# Changing a nanobody against a protein-tyrosine-phosphatase

The target is a protein-tyrosine-phosphatase from Otomorpha.

Target sequence: MQVQMAVSQITPTLYLSGIDAALNRAAITSRHITLIVNATVEHISPDYTGVECIRVPVLDQPHASLSEHFDPVAERIHDNKTGNTLVHCTAGRSRSASLVMAYLMKFKGATLLQAHHWVLEARPFIRPNAGFWRQLLEYERRLHGKNSVRMVATSLGVLPEAIDVNKGSEYCLNV

Starting nanobody, numbered sequentially along the chain: EVQLVESGGGLVQAGGSLRLSCVASGITSGINLAAWYRQPPGNERDWVATISRRFISYADSVKGRFTVSRDNAKNTLYLQMNSLEPEDTATYYCWDMRRDIWGQGTLVTVSS

The two are predicted to dock like this:
């Protein structure tokens, strides 16, 4: 509960959260948010004065098409010069985290591995679903011509694995 | 104001070693997610290595030859470069990713 209410700062101008912070006027006002990206079907954004809301109505399911939103959302985040941006979904763990990772790849030049760790450092409990991982891998290949992450069959299912991780590293993509 | 300053570049013969440093000033919480990049003359900036709290990763071209480390008591990142080759010639930059701050770079020239 308390962790899901947290607002995570990803860059000086970009925040990631679950729904509770998006519904908290003080959280929005104190962070000078002027753009909210609402990555849910199940929630309606409040009408905050001076704040534009765009909606990405995608379920947190592996078959849901989030990737068609990567470019337009990343461009809106990049183009917001009037204030800061909040990207949220219900728990702030999968849909919104995936959109933020796509933005970091497109506009900060991060690899998918770097983008994942970037968001993890700020919000350690993110966990994009396996389908969103596949969509992110395809996006990385389109943007950069190669991949830093691959999907691996395991006894727990198909999970992401870092490519070229140093030996002895305690890395886990799906914490 | 947070600033990153690279140092330790210079001229070295092929097969030699250099240790680069990246010192962060104006911070209180250390450098927890960072990367080294290099820009060969006339080329784009290329990724070299990434270091986080949880892992270290390297570009294939430098694996086994380069080692990244940090000393957060000194707010310093290091890049140890061994077995240097002429194609390692570049300006090397450090990037504090979370803060989105780049250093000014330090030139490494590897002669044959």

All structures and binding effects here are computed rather than measured.

## Round 1: M97F+R98F

In the binder's CDR3, Met97 rests against target Gln114 and Trp118, while Arg98 only grazes Trp118 and the stretch from Gln9 to Pro12. With M97F+R98F, predicted binding improves greatly, and this becomes the running best.

Phe97 keeps methionine's partners, and Phe98 settles onto target Gln9, Ile10, Thr11 and Pro12. The nanobody shifts, giving up some contacts while its Trp47 reaches target Val165 and Asn166 and its Arg54 pairs with Glu121. The rings probably cover these surfaces better than flexible chains do, though neither change can be credited alone.

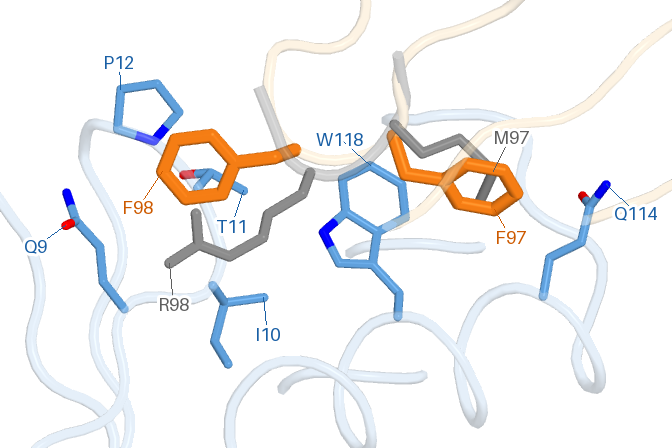
M97F+R98F beside target Gln9 to Pro12, Gln114 and Trp118, with old side chains gray, new ones orange and target residues blue. These views use one predicted model apiece and draw its polar contacts as dashes; only those that persist from model to model count as bonds in the text.

## Round 2: A35D+F98I

Binder Ala35 in CDR1 brushes target Gln114, and Phe98 covers Gln9 to Pro12. The computed effect is strongly unfavorable for binding, so the pair is dropped.

No reliable bound arrangement emerges. Aspartate may bury a charge near Gln114, isoleucine may substitute poorly for a flat ring, or both.

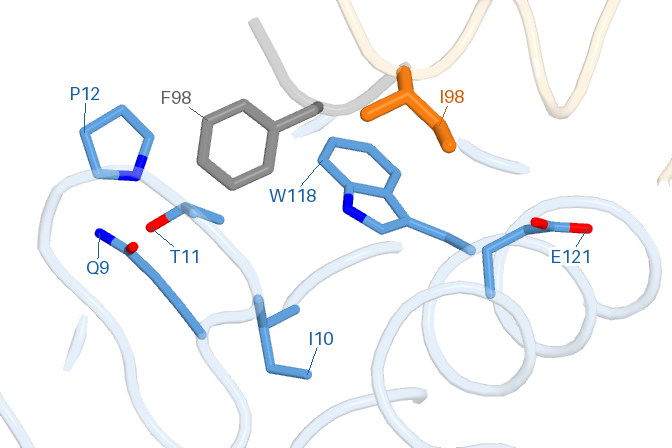
F98I with target Gln9 to Pro12, Trp118 and Glu121.

## Round 3: A59R

Ala59 in the binder's CDR2 lightly touches target Asp164 and Asn166. With A59R in place, predicted binding falls, and alanine stays.

Arginine finds no lasting partner despite the nearby acid. Binder Trp47 loses its hold on target Val165 and Asn166, and binder Asp60 loses a backbone hydrogen bond to Asp164. The long side chain likely disturbs the fit against this loop.

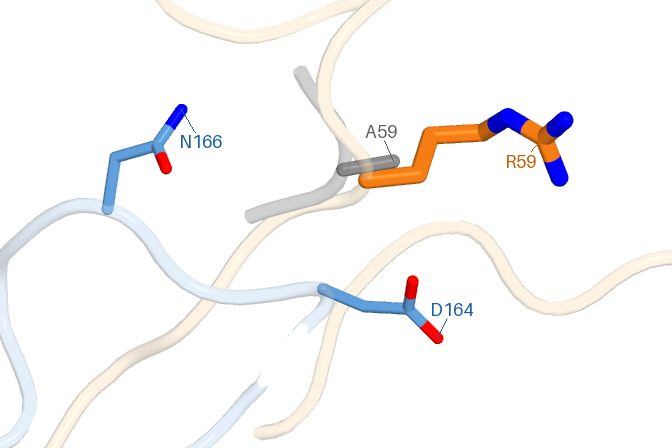
A59R near target Asp164 and Asn166.

## Round 4: S57D

Binder Ser57, also in CDR2, has no consistent contact with the target. S57D is predicted to enhance affinity and joins the running best.

Asp57 only skims target Leu113 and Ala162. Elsewhere, binder Trp47 gains contact with Asp164 and binder Ser52 hydrogen-bonds to Glu121, while binder Asn32 eases off that glutamate. The benefit may be indirect, since the aspartate's own contacts hardly explain it.

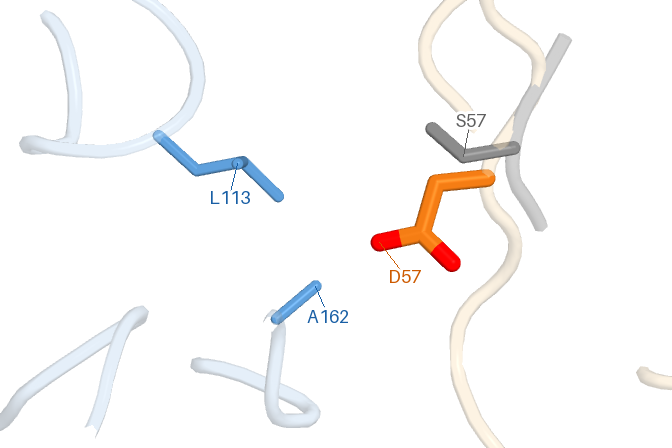
S57D with target Leu113 and Ala162.

## Round 5: L33I+R54I

Binder Leu33 in CDR1 lies against target His117 and Trp118. Arg54 in CDR2 forms a salt bridge with target Glu121 and leans on Pro124. With both changed, modelled binding weakens sharply, and the running best stands.

The variant cannot be placed on the target with confidence. Losing a positive charge beside Glu121 is a plausible cause, but this round alone cannot separate the changes.

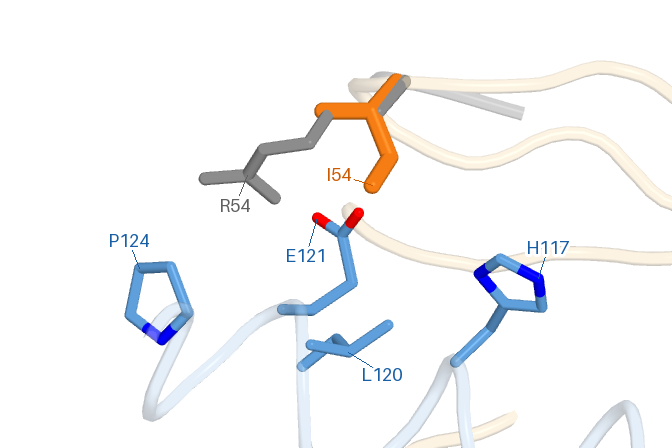
R54I overlaid on the earlier design's pose, with target His117, Leu120, Glu121 and Pro124.

## Round 6: S52N

Ser52 in CDR2 sits against target Glu121 and hydrogen-bonds to it. The predicted effect of S52N is very unfavorable, so serine remains.

There is no dependable complex to inspect. Asparagine can donate hydrogen bonds too, so its larger size and different geometry are the likelier problem.

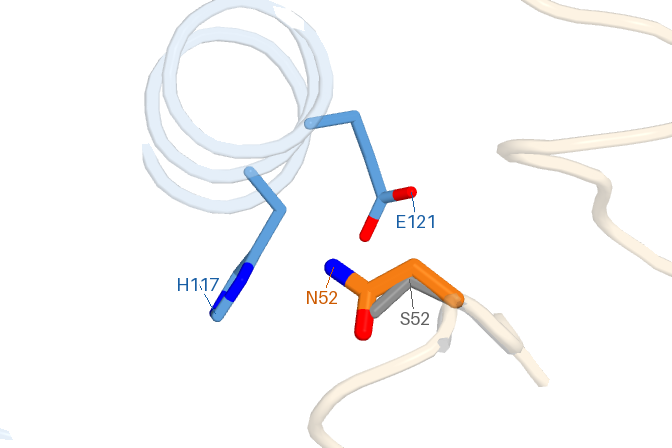
S52N superimposed on the earlier design's pose, near target His117 and Glu121.

## Round 7: R53N+F98N

Arg53 in CDR2 grips target Glu121 through a salt bridge, packing and hydrogen bonds involving both backbones. Binder Phe98 lies over Gln9 to Pro12. With asparagine at both positions, expected binding falls steeply, and neither is kept.

The binding mode becomes uncertain. A short, neutral amide supplies neither arginine's reach and charge nor phenylalanine's broad face, and either loss could matter.

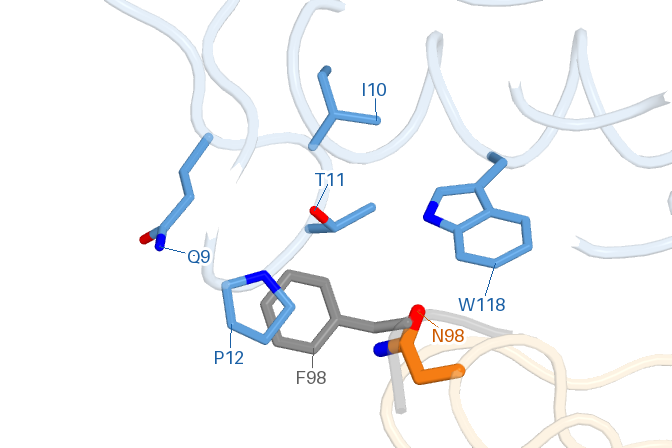
F98N beside target Gln9 to Pro12 and Trp118.

## Round 8: T50S

Thr50 in CDR2 hydrogen-bonds to target Gln114 in the running best. T50S is computed to reduce affinity and is set aside.

Serine retains a hydroxyl yet scarcely reaches Gln114. Binder Asn32 regains Glu121, but binder Leu33, Trp47 and Ser52 lose interactions with His117, Asp164 and Glu121, respectively. Threonine's methyl group probably helps aim the hydroxyl.

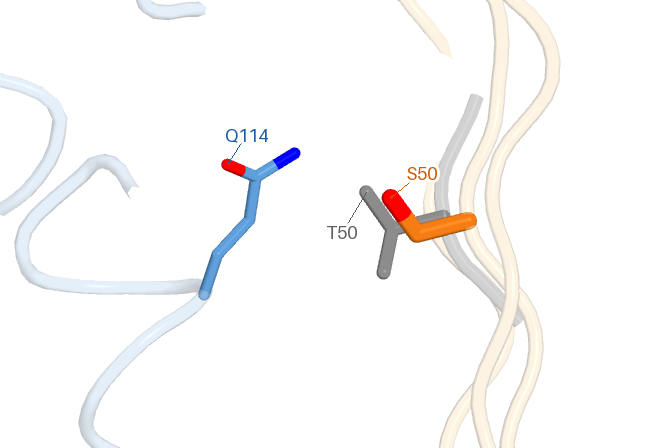
T50S next to target Gln114.

## Round 9: R54V+F97Y

Binder Arg54 meets target Glu121 and Pro124, while Phe97 presses on Gln114 and Trp118. With R54V+F97Y, predicted binding weakens greatly, leaving the running best unchanged.

No trustworthy placement results. Valine removes the charge, as isoleucine did at this position, and tyrosine adds a hydroxyl that may lack room or a partner. Either could be responsible.

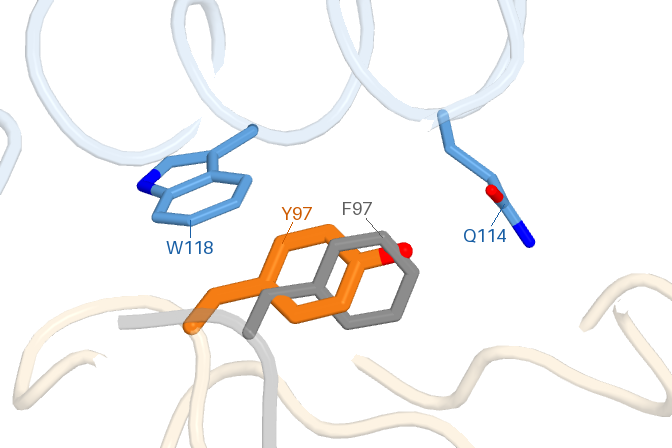
F97Y with target Gln114 and Trp118.

## Round 10: N32D

Asn32 in CDR1 makes only glancing contact with target Glu121. The modelled effect of N32D is strongly unfavorable, and asparagine is retained.

The complex is too uncertain to read contacts from. Since the side chains are nearly the same shape, repulsion from Glu121 is the natural inference: even a light contact can be sensitive to charge.

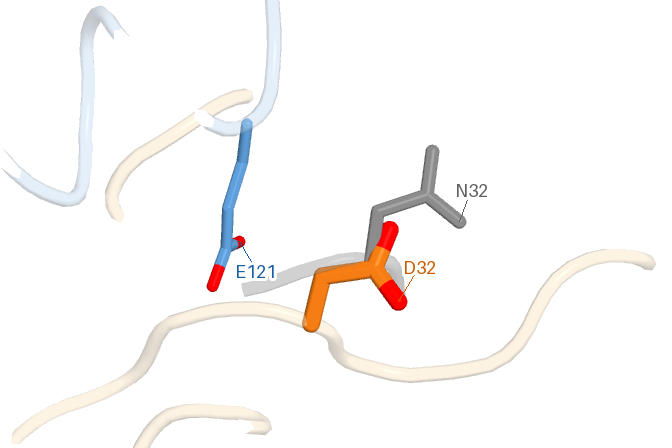
N32D near target Glu121.

## Round 11: R53G+F55L

Within CDR2, Arg53 holds target Glu121 and Phe55 rests on target Leu113 and His117. With R53G+F55L in place, computed binding drops a long way, so both are discarded.

The nanobody finds no convincing position. Glycine removes the salt-bridging side chain and may loosen the loop, while leucine offers less surface to the target helix. Their shares of the loss are unknown.

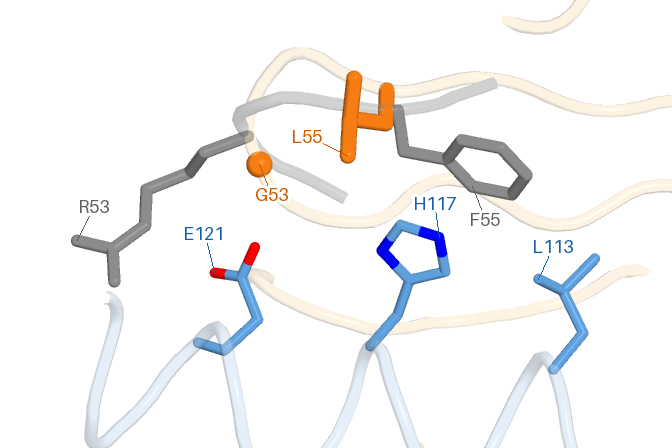
R53G+F55L laid over the earlier design's pose, with target Leu113, His117 and Glu121.

## Round 12: W95Y

Trp95 in CDR3 spans target Ala110 and Trp118. W95Y is predicted to reduce affinity severely, and tryptophan stays.

Tyrosine only brushes Trp118. Farther away, binder Trp47 loses target Asp164, and binder Asp60 loses its packing and salt bridge with Lys167. The smaller ring seems unable to fill the space, which may alter how the whole nanobody sits.

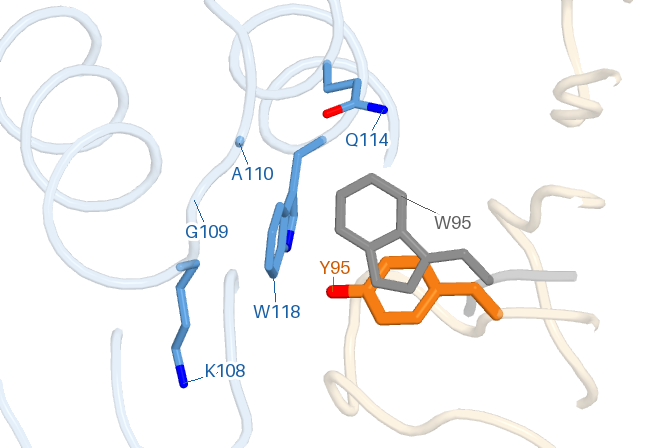
W95Y among target Lys108, Gly109, Ala110, Gln114 and Trp118.

## Round 13: L33I

Binder Leu33, lying against target His117 and Trp118, now changes alone. With L33I, predicted binding improves, giving a new running best.

Ile33 keeps both partners and adds Glu121. Binder Asn32 also closes on Glu121, Phe55 reaches target Leu120, and Asp57 hydrogen-bonds to target His117, although Ser52 lets go of Glu121. Branching nearer the backbone apparently suits this helix. The result also points to R54I as the liability in round 5.

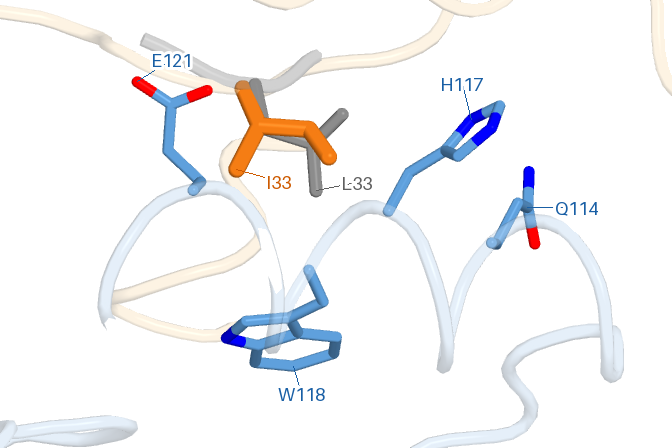
L33I with target Gln114, His117, Trp118 and Glu121.

## Round 14: R53I+F98L

Binder Arg53 still grips target Glu121, and Phe98 still covers Gln9 to Pro12. The expected effect on binding is heavily unfavorable, so the pair is not carried forward.

No credible bound structure emerges. Isoleucine cannot form a salt bridge, and leucine is nonpolar without being flat, so both are suspects.

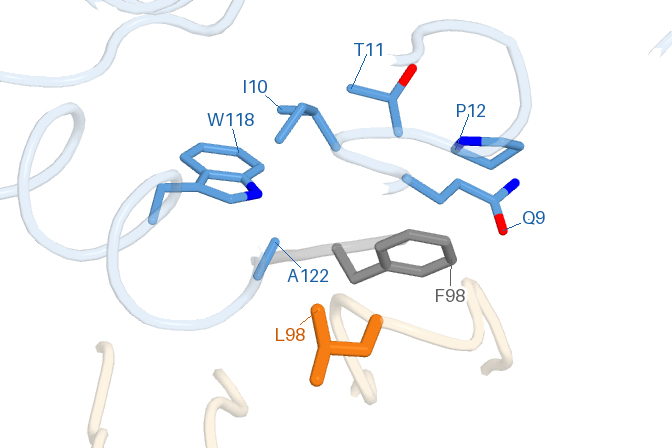
F98L beside target Gln9 to Pro12, Trp118 and Ala122.

## Round 15: F97N+F98P

In CDR3, Phe97 contacts target Gln114 and Trp118, next to Phe98 on Gln9 to Pro12. With F97N+F98P in place, predicted binding falls sharply, and both rings stay.

The variant's position is unresolved. It probably loses much of the loop's packing, and proline may also distort the backbone.

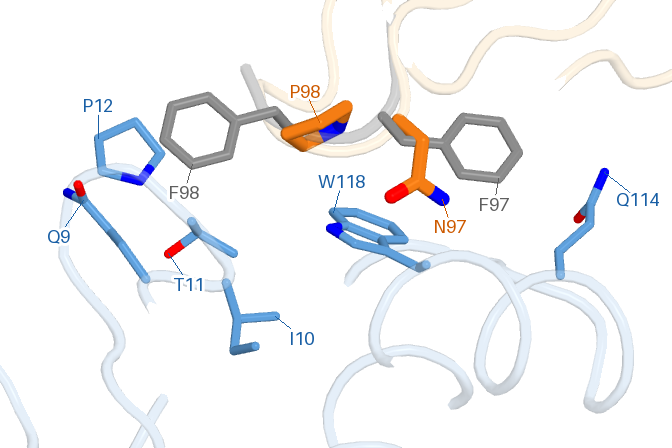
F97N+F98P mapped onto the earlier design's pose, with target Gln9 to Pro12, Gln114 and Trp118.

## The design with L33I+S57D+M97F+R98F

The overall best comes from round 13. It has a confidently modelled interface and is predicted to bind far better than the start.

Final sequence: EVQLVESGGGLVQAGGSLRLSCVASGITSGINIAAWYRQPPGNERDWVATISRRFIDYADSVKGRFTVSRDNAKNTLYLQMNSLEPEDTATYYCWDFFRDIWGQGTLVTVSS

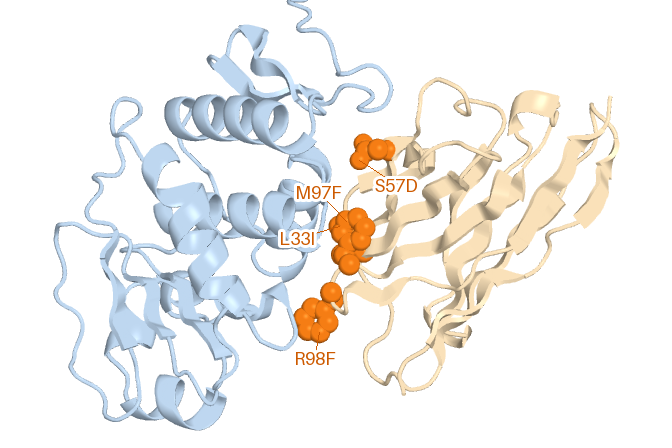
The whole final complex, with the target pale blue, the binder pale orange and side chains that differ from the start as orange spheres.

## What this target wants

The predictions favor well-fitted nonpolar side chains along the target helix from Gln114 to Glu121: binder Ile33, Phe55, Trp95 and Phe97. Shape matters, with isoleucine preferred to leucine at 33 and tryptophan to tyrosine at 95. Binder Phe98 extends coverage to target Gln9 through Pro12. Every replacement of it fares much worse, though always alongside another change.

Around target Glu121, the favored binder has Arg53 and Arg54, a neutral Asn32 and a small Ser52, with the evidence for the arginines also coming from paired changes. Binder Tyr37 and Thr50 hydrogen-bond to Gln114, Asp57 does so to His117, and Asp100 pairs with Lys108. Framework Trp47 and Asp60 hold the target loop from Asp164 to Lys167.

In the binder, the predictions argue against a negative charge at 32, asparagine at 52, arginine at 59, trimming Thr50 to serine, and giving up the CDR2 arginines or the CDR3 rings.